Researcher: A phenylalanine on one of the target's strands marks this site, with helices on either side. The target is a Tc1-like transposase DDE domain-containing protein from Alphaproteobacteria, and its sequence is MRPDVARKRRRWKRVQAGLDPHRLVFIDETWVKTNMAPLRGWGPKGMRVLGRAPHGKWRTLTFLAALRTNGLKAPCVFDGPINGEAFRAWVAQMLVTELSPGDIVVMDNLGSHKGAETRNLIRSAGARLWFLPPYSPDLNPIEQTFAKIKQAMRTAQERTAEAVTKRTGEIVTDISSTECNNYLVNAGYASAET

The starting design, an 84-residue minibinder, is MSAEEVKKKFEKLLSELEEAIEKKDVDRGVEVVEDIHDLVFDIDKETALKYLRELLKFVREKGAHLEVRFVANTAFFDIFDYGP

Computed backbone of the complex, before any changes:
């Protein structure tokens, strides 16, 4: 691990347990594909059966959400890769309605979505924007939410963007407040339920 | 469909959505949001987004179930990313 990354991670870990979990809002995006592969156990060497399944018609959708200790907020699906304009629209129309003064919005330090407009929108709700250290998905508890969603989608094997969207909507309702709190605790943040 | 006809139908669908939310009928709420999405799909983008912003506010203020809010959020982005 690069020394500068290690220092940033140590700094973050030093303060994270002292943060009020009710003020934390973790945001991120992940890809969800139509006809996601079945559970692990692909053919030899991990190869799929070429030319025998409709894999050439895969669609990539973007799932975008915010995680609080008590639940998933502002979930949506975007058809295709999300761009900076769409991300800012999500912040303006959906995320900021979930924010209260004193909230801390946390996102990764990567991607094209960073910018003054995003920070200004979050600040307008009285919240602050913090960036995670580089290469630190373990410090973002929303990744555990994405893992649950992706596992459920692999079992469902939906083949169209419409079906994936509908199934994703059902899956997000299965994520309990207790699970959300556990995700924060697993990532090193304080528990809201203790 | 005329602008007035769209407005009247949108208001009717919001009334149906309110009823579904009050009854905690999640499946009906999702259906009504999908009907609103279909209603605004064929009108000009700026006006469609105006209706969808009103829908987003409505489901938030009425405390709609997360699945209903998810479908509304997703409908907004379907139109937002639609061509000019």
């Amino acid at each position: 691990m690069r020394p500068d990354v290690a220092r940033k991670r140590r700094r973050w870990k030093r303060v994270q347990a002292g943060l009020d979990p009710h003020r934390l809002v973790f945001i991120d995006e992940t890809w969800v594909k139509t006809n996601m592969a079945p559970l692990r156990g692909w053919g030899p060497k991990g190869m799929r059966v070429l030319g025998r399944a409709p894999h050439g018609k895969w669609r990539t959708l973007t799932f975008l959400a915010a995680l609080r200790t008590n639940g998933l907020k502002a979930p949506c699906v975007f058809d295709g890769p999300i761009n900076g304009e769409a991300f800012r629209a999500w912040v303006a129309q959906m995320l900021v309605t979930e924010l209260s003064p004193g909230d801390i919005v946390v996102m990764d330090n990567l991607g094209s979505h960073k910018g003054a407009e995003t920070r200004n929108l979050i600040r307008s709700a009285g919240a602050r924007l913090w960036f995670l250290p580089p290469y630190s998905p373990d410090l973002n508890p929303i990744e555990q939410t994405f893992a649950k969603i992706k596992q459920a989608m692999r079992t469902a094997q939906e083949r169209t963007a419409e079906a994936v969207t509908k199934r994703t909507g059902e899956i997000v309702t299965d994520i309990s407040s207790t699970e959300c709190n556990n995700y924060l605790v697993n990532a090193g943040y304080a528990s809201a339920e203790t | 469909m005329s602008a007035e006809e769209v407005k009247k139908k949108f208001e009717k669908l919001l009334s149906e959505l309110e009823e579904a939310i009050e009854k905690k009928d999640v499946d009906r709420g999702v259906e009504v949001v999908e009907d609103i999405h279909d209603l605004v799909f064929d009108i000009d983008k700026e006006t469609a987004l105006k209706y969808l912003r009103e829908l987003l506010k409505f489901v938030r203020e009425k405390g709609a179930h997360l699945e209903v809010r998810f479908v509304a959020n997703t409908a907004f982005f379907d139109i937002f990313d639609y061509g000019p």

How do they meet?

Modeller: All the structures and outcomes here are model predictions, untested by experiment. The binder's fourth helix lies along the target's strand from Pro75 to that phenylalanine, Phe78, and its third helix reaches the target's Gln93 and Thr97.

Researcher: What does the binder mutation Tyr82His do?

Modeller: It is predicted to strengthen binding and becomes the running best. Neither side chain, late in the fourth helix, makes a steady contact with the target, so the contacts leave the gain unexplained.

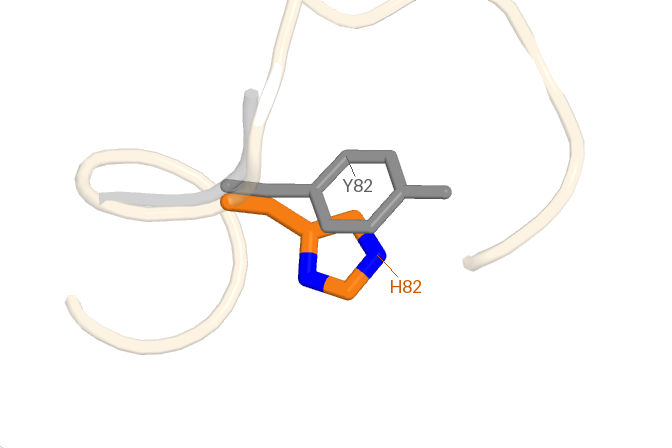
Tyr82His, with the old side chain gray and the new one orange; target residues, blue in close-ups, are too distant to appear here. Each close-up shows one of several predicted models, with close polar atoms joined by dashes; the discussion ignores those that don't recur across predictions.

Researcher: And Leu66Trp/Asn73Ala/Phe77Leu?

Modeller: That is a large predicted loss, with no reliable placement on the target. In the running best, Leu66 rests against the target's Pro75 and Val172, Asn73 hydrogen-bonds to the Pro75 backbone, and Phe77 sits among target residues including Phe78, Trp90 and Met94. With three fourth-helix contacts altered together, none can be singled out.

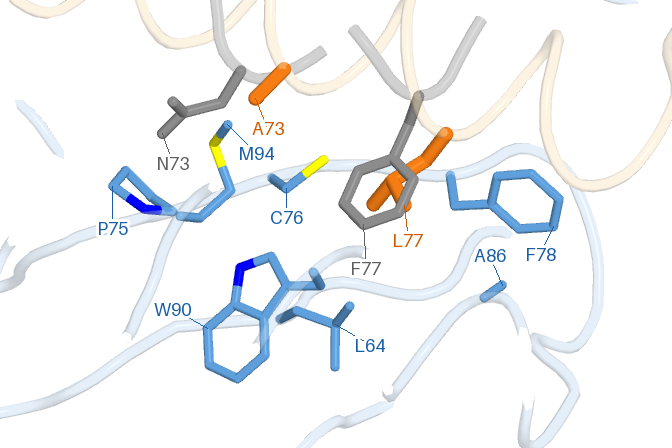
Phe77Leu and Asn73Ala, with target residues including Pro75, Phe78, Trp90 and Met94.

Researcher: What about Phe76Tyr?

Modeller: It is predicted to be neutral, so Phe76 stays. Either ring, on the fourth helix, lies against the target's Gln93 and Met94. The added hydroxyl seems to fit without finding a partner.

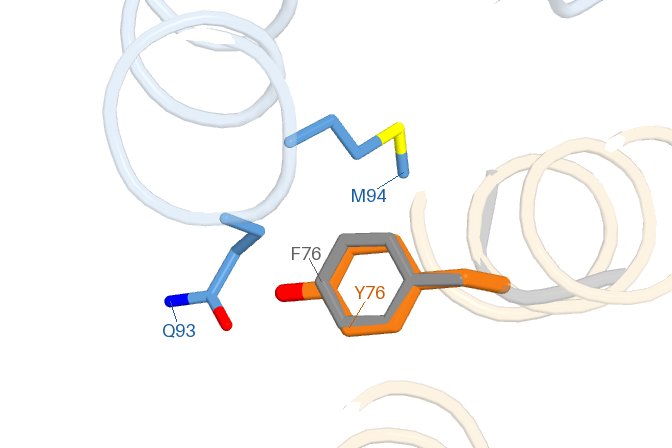
Phe76Tyr beside the target's Gln93 and Met94.

Researcher: How does Arg69Thr/Phe70Met/Asp81Glu fare?

Modeller: It comes out far behind in the prediction, and its position on the target is uncertain. Arg69 normally forms a salt bridge with the target's Glu98, Phe70 fits between the strand and the helix bearing Thr165, Thr168 and Gly169, and Asp81 touches Phe78. Threonine cannot keep that salt bridge, but the other mutations may also contribute.

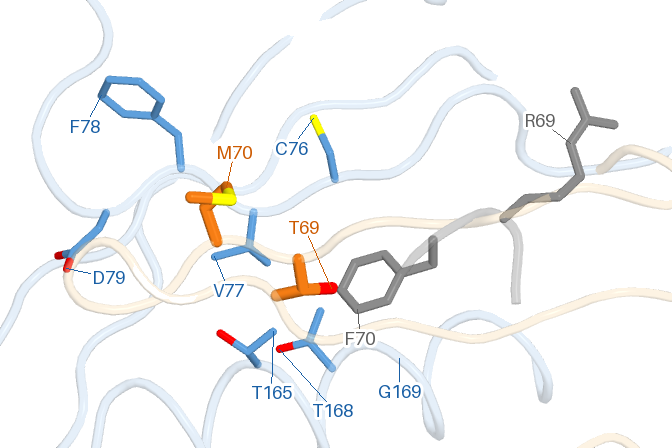
Phe70Met and Arg69Thr, overlaid on the earlier design's pose, with target residues including Val77, Thr165 and Thr168.

Researcher: And Phe70Leu?

Modeller: Predicted binding is about the same, and the mutation is not kept. Leucine retains only the target's Pro75 and Thr168 from the ring's broad footprint. However, the binder shifts: its Asp27 forms a salt bridge with the target's Lys166, and its His37 and Asp38 engage Arg40. These new contacts may offset the lost packing.

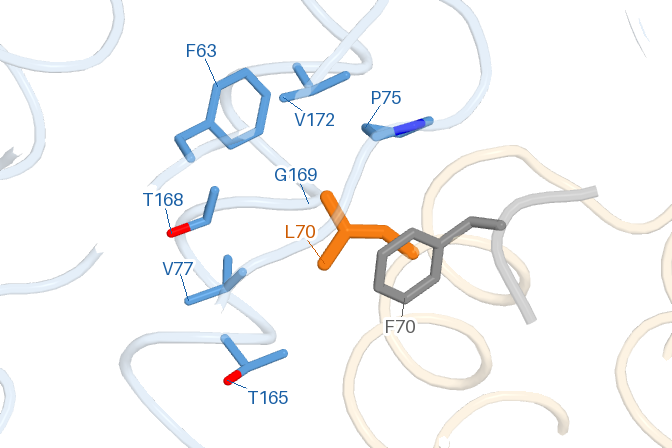
Phe70Leu among target residues including Phe63, Pro75, Val77 and Thr168.

Researcher: What happens with Phe77Leu alone?

Modeller: This mutant is predicted to bind far better and takes over as the running best. Leucine keeps the target's Cys76, Trp90 and Met94 while giving up Phe78, Ala86 and Ala89. Elsewhere, the binder's Lys45 gains a salt bridge with Glu85, its Leu56 reaches Met94, and its Glu67 meets Glu170. A smaller hydrophobic side chain may let the helices settle better, even though it touches less itself.

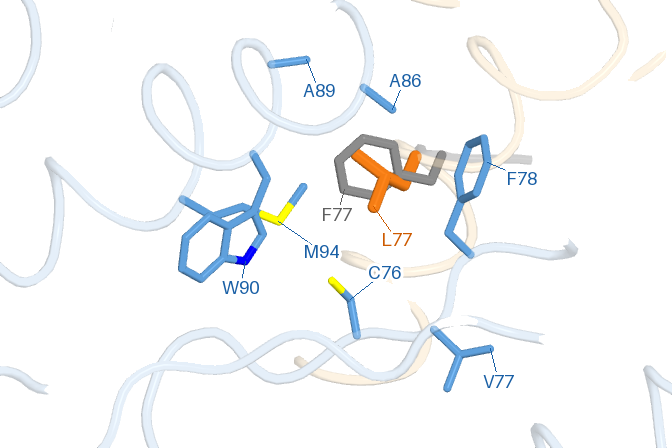
Phe77Leu with target residues including Cys76, Phe78, Trp90 and Met94.

Researcher: What does Leu52Met/Phe80Lys/Asp81Phe do?

Modeller: It gives a predicted gain, and all three carry into the running best. Asp81 touches the target's Phe78 but lies near the like-charged Asp79. Phe81 removes that charge and covers Phe78, Glu85, Ala86 and Ala89, largely taking over from Phe80. Lys80 keeps only Ala89, losing a backbone hydrogen bond to Asn83, while position 52 in the third helix has no steady contact either way.

The binder's His82 now hydrogen-bonds to the Asp79 backbone, though the Lys45 salt bridge and the contacts of Leu56 with Met94 and Leu77 with Trp90 disappear. Moving the ring plausibly helps, but this mutant cannot apportion credit.

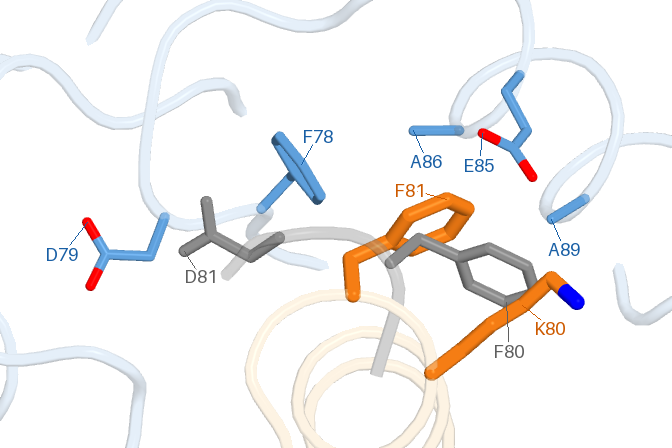
Asp81Phe and Phe80Lys beside the target's Phe78, Asp79, Glu85, Ala86 and Ala89.

Researcher: How about Phe76Glu?

Modeller: It is predicted to be strongly deleterious, and no dependable complex emerges. Phenylalanine and tyrosine both cover the target's Gln93 and Met94. Glutamate probably supplies too little nonpolar surface, and its charge would be costly to bury against methionine.

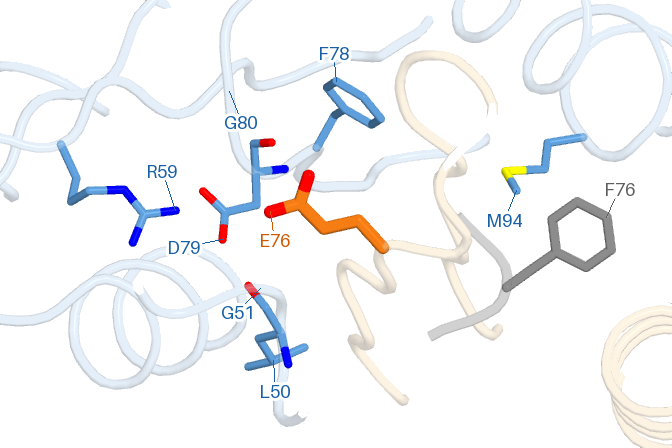
Phe76Glu, overlaid on the earlier design's pose, with target residues including Arg59, Phe78 and Met94.

Researcher: And Arg53Thr/Arg60Thr/Thr74Leu?

Modeller: The prediction puts it far behind, without a clear binding arrangement. The two third-helix arginines normally lean on the target's Gln93 and Thr97, while Thr74 touches Val77 and hydrogen-bonds to its backbone. Threonines have less reach and leucine has no hydroxyl, so any of the three could matter.

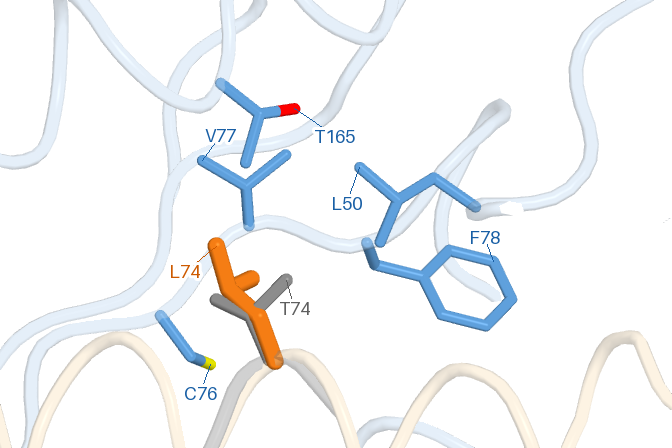
Thr74Leu, overlaid on the earlier design's pose, with target residues including Cys76, Val77 and Phe78.

Researcher: What is the effect of Phe41Met?

Modeller: Predicted binding is essentially unchanged, so the running best stands. This second-helix position makes no steady target contact with either side chain.

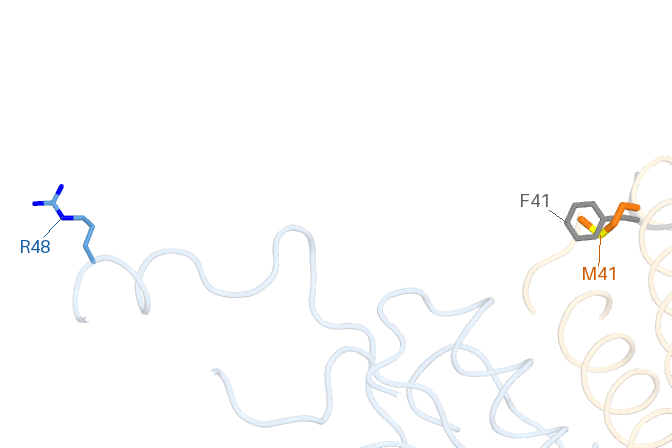
Phe41Met with the target's Arg48.

Researcher: What about Arg53Tyr?

Modeller: It is predicted to weaken binding sharply, leaving the binder's placement in doubt. Arginine's flexible chain lies against the target's Gln93. A broad, rigid ring may not fit there, although no reliable structure shows a clash.

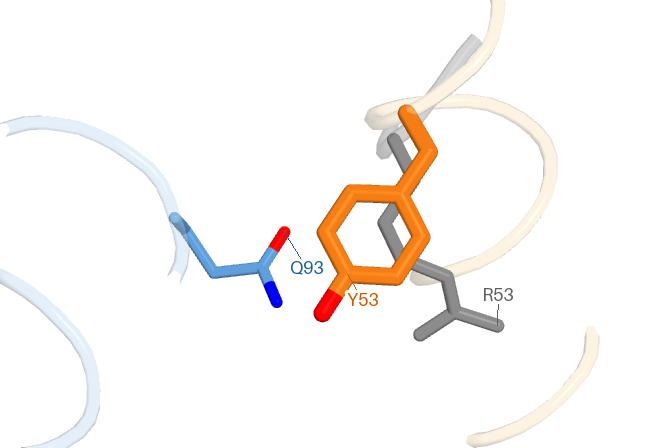
Arg53Tyr, overlaid on the earlier design's pose, beside the target's Gln93.

Researcher: And Phe41Leu/Asp42Ala/Arg53Lys?

Modeller: The combination is predicted to be neutral and is set aside. Positions 41 and 42, in the second helix and the following loop, have no steady target contact before or after, and Lys53 only grazes Gln93. The binder's Leu77 gains a contact with Cys76, while His82 stops packing against Asp79.

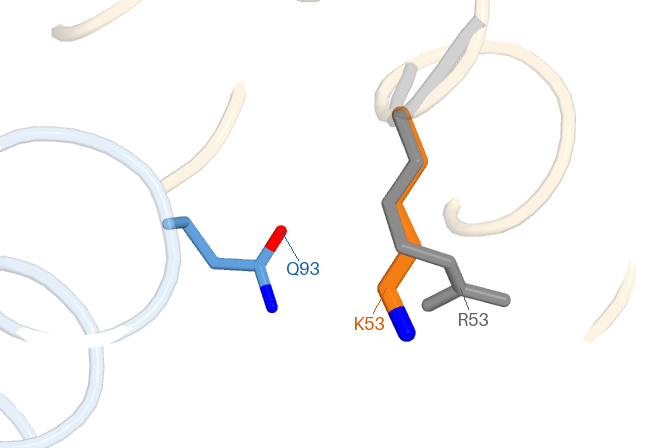
Arg53Lys beside the target's Gln93.

Researcher: How does Phe70Tyr/Asn73Ala/Thr74Ser do?

Modeller: It is predicted to bind worse and is dropped. Tyr70 adds a hydrogen bond to the target's Thr165 backbone but loses Phe63. Ser74 preserves threonine's bond to Val77, whereas Ala73 still touches Met94 but cannot bond to the Pro75 backbone. The binder's Leu77 also trades Met94 for Cys76, and Glu67 leaves Glu170. Losing asparagine's bond at the strand is a plausible cause, though not an isolated one.

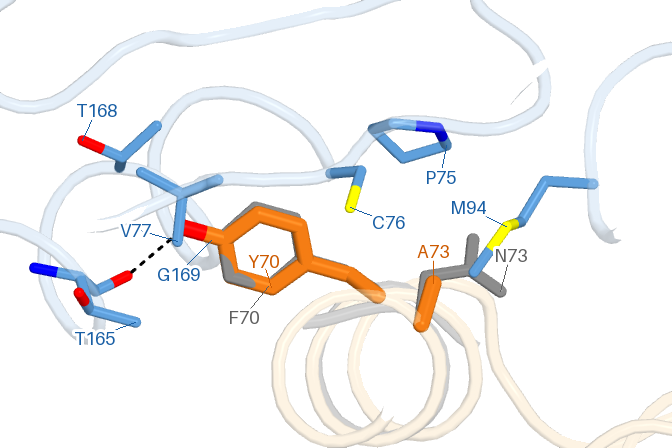
Phe70Tyr and Asn73Ala with target residues including Pro75, Val77, Met94 and Thr165.

Researcher: What does Arg53Ser do?

Modeller: There is no real predicted gain or loss, and arginine stays. Serine hardly reaches the target's Gln93, so neither that contact nor the positive charge seems essential. This suggests that tyrosine's trouble here comes from its bulk or shape.

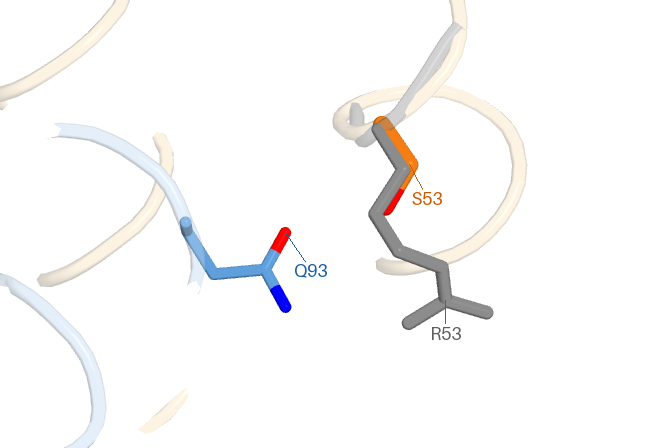
Arg53Ser beside the target's Gln93.

Researcher: And Phe81Glu?

Modeller: This mutant is predicted to bind much worse. Glutamate still touches the target's Phe78 and Ala86 and adds a hydrogen bond to Asn83, but loses Glu85 and Ala89. The binder's Lys80 gains a salt bridge with Glu85, while His82 loses its bond to Asp79. The new polar contacts apparently cannot replace a ring on this nonpolar patch, whose acidic neighbours probably also disfavor another negative charge.

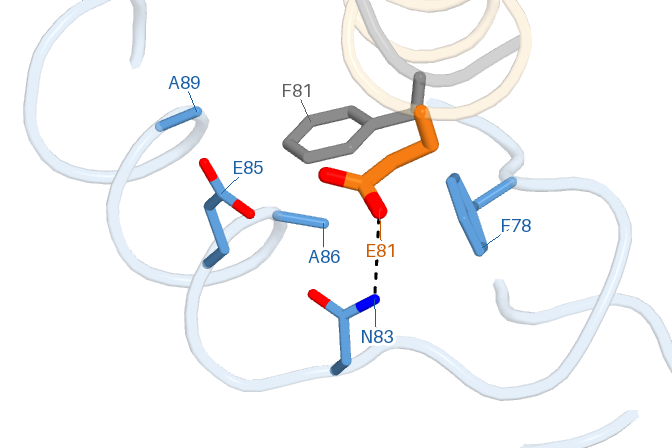
Phe81Glu with the target's Phe78, Asn83, Glu85, Ala86 and Ala89.

Researcher: What about Phe76Tyr/Leu77Val/Asp78Gln?

Modeller: A large predicted loss follows, with no trustworthy docked structure. Tyr76 is tolerated alone in an earlier background, and the binder's Asp78 has no steady target contact. Suspicion therefore falls on Leu77, which in the running best touches the target's Phe78 and Met94. Valine is shorter and less suited to a helix, but its effect is not isolated.

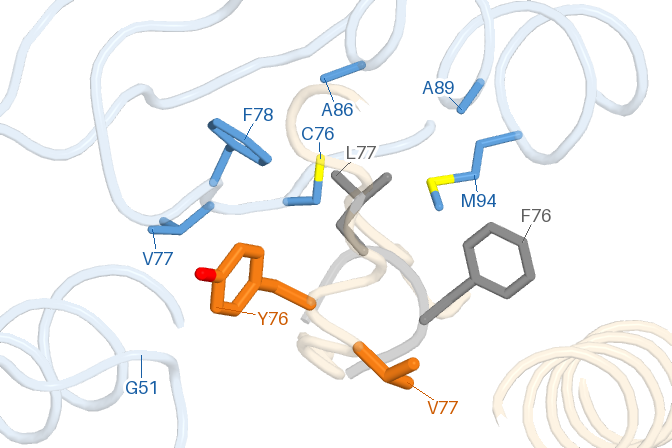
Leu77Val and Phe76Tyr, overlaid on the earlier design's pose, with target residues including Cys76, Phe78 and Met94.

Researcher: And Leu66Trp alone?

Modeller: It is predicted to weaken binding greatly. Tryptophan keeps leucine's contacts with the target's Pro75 and Val172, adds Gly169 and Thr173, and hydrogen-bonds to the Leu72 backbone. Yet the binder's neighbouring Glu67 loses Gly169, Glu170 and Thr173, suggesting that the large ring displaces this end of the helix. It may also account for the loss in Leu66Trp/Asn73Ala/Phe77Leu.

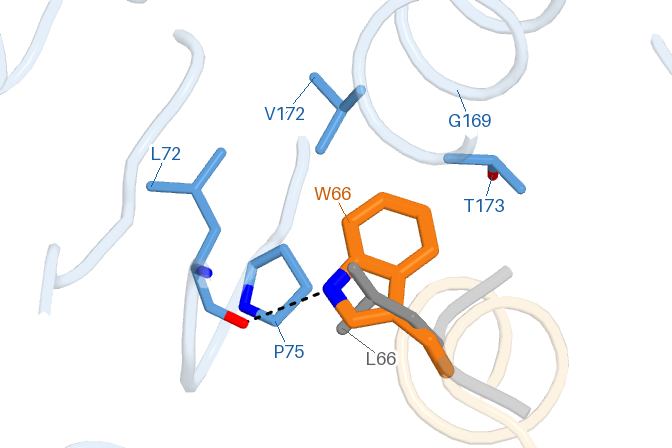
Leu66Trp with the target's Leu72, Pro75, Gly169, Val172 and Thr173.

Researcher: Which design is best overall?

Modeller: The one carrying Leu52Met/Phe77Leu/Phe80Lys/Asp81Phe/Tyr82His, which has a confidently modelled interface and is predicted to bind far better than the start. Its sequence is MSAEEVKKKFEKLLSELEEAIEKKDVDRGVEVVEDIHDLVFDIDKETALKYMRELLKFVREKGAHLEVRFVANTAFLDIKFHGP

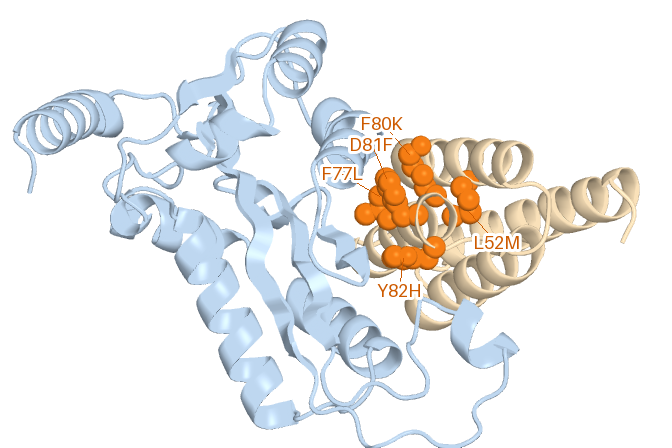
The final complex, with the target pale blue, the binder pale orange and side chains that differ from the start as orange spheres.

Researcher: What does this target want from a binder?

Modeller: The predictions favor a helix along the target's Pro75 to Phe78 strand, with hydrophobic side chains of the right size. On the binder, that means leucine at 66 against Pro75 and Val172, phenylalanine or tyrosine at 76 over Gln93 and Met94, leucine at 77 beside Met94, and phenylalanine at 81 across Phe78, Ala86 and Ala89. Phe70 spans the strand and neighbouring helix, although leucine does about as well with a shifted pose.

The best design also keeps backbone hydrogen bonds to the target from Asn73, Thr74 and His82, plus Arg69's salt bridge with Glu98, though none of these bonds is tested in isolation. Position 41 tolerates other hydrophobic residues, and 53 accepts lysine or serine. The predictions disfavor glutamate at 76 or 81, tryptophan at 66, tyrosine at 53 and, relative to leucine, phenylalanine at 77. Extra contacts from one side chain seem to help only when the rest of the helix stays well seated.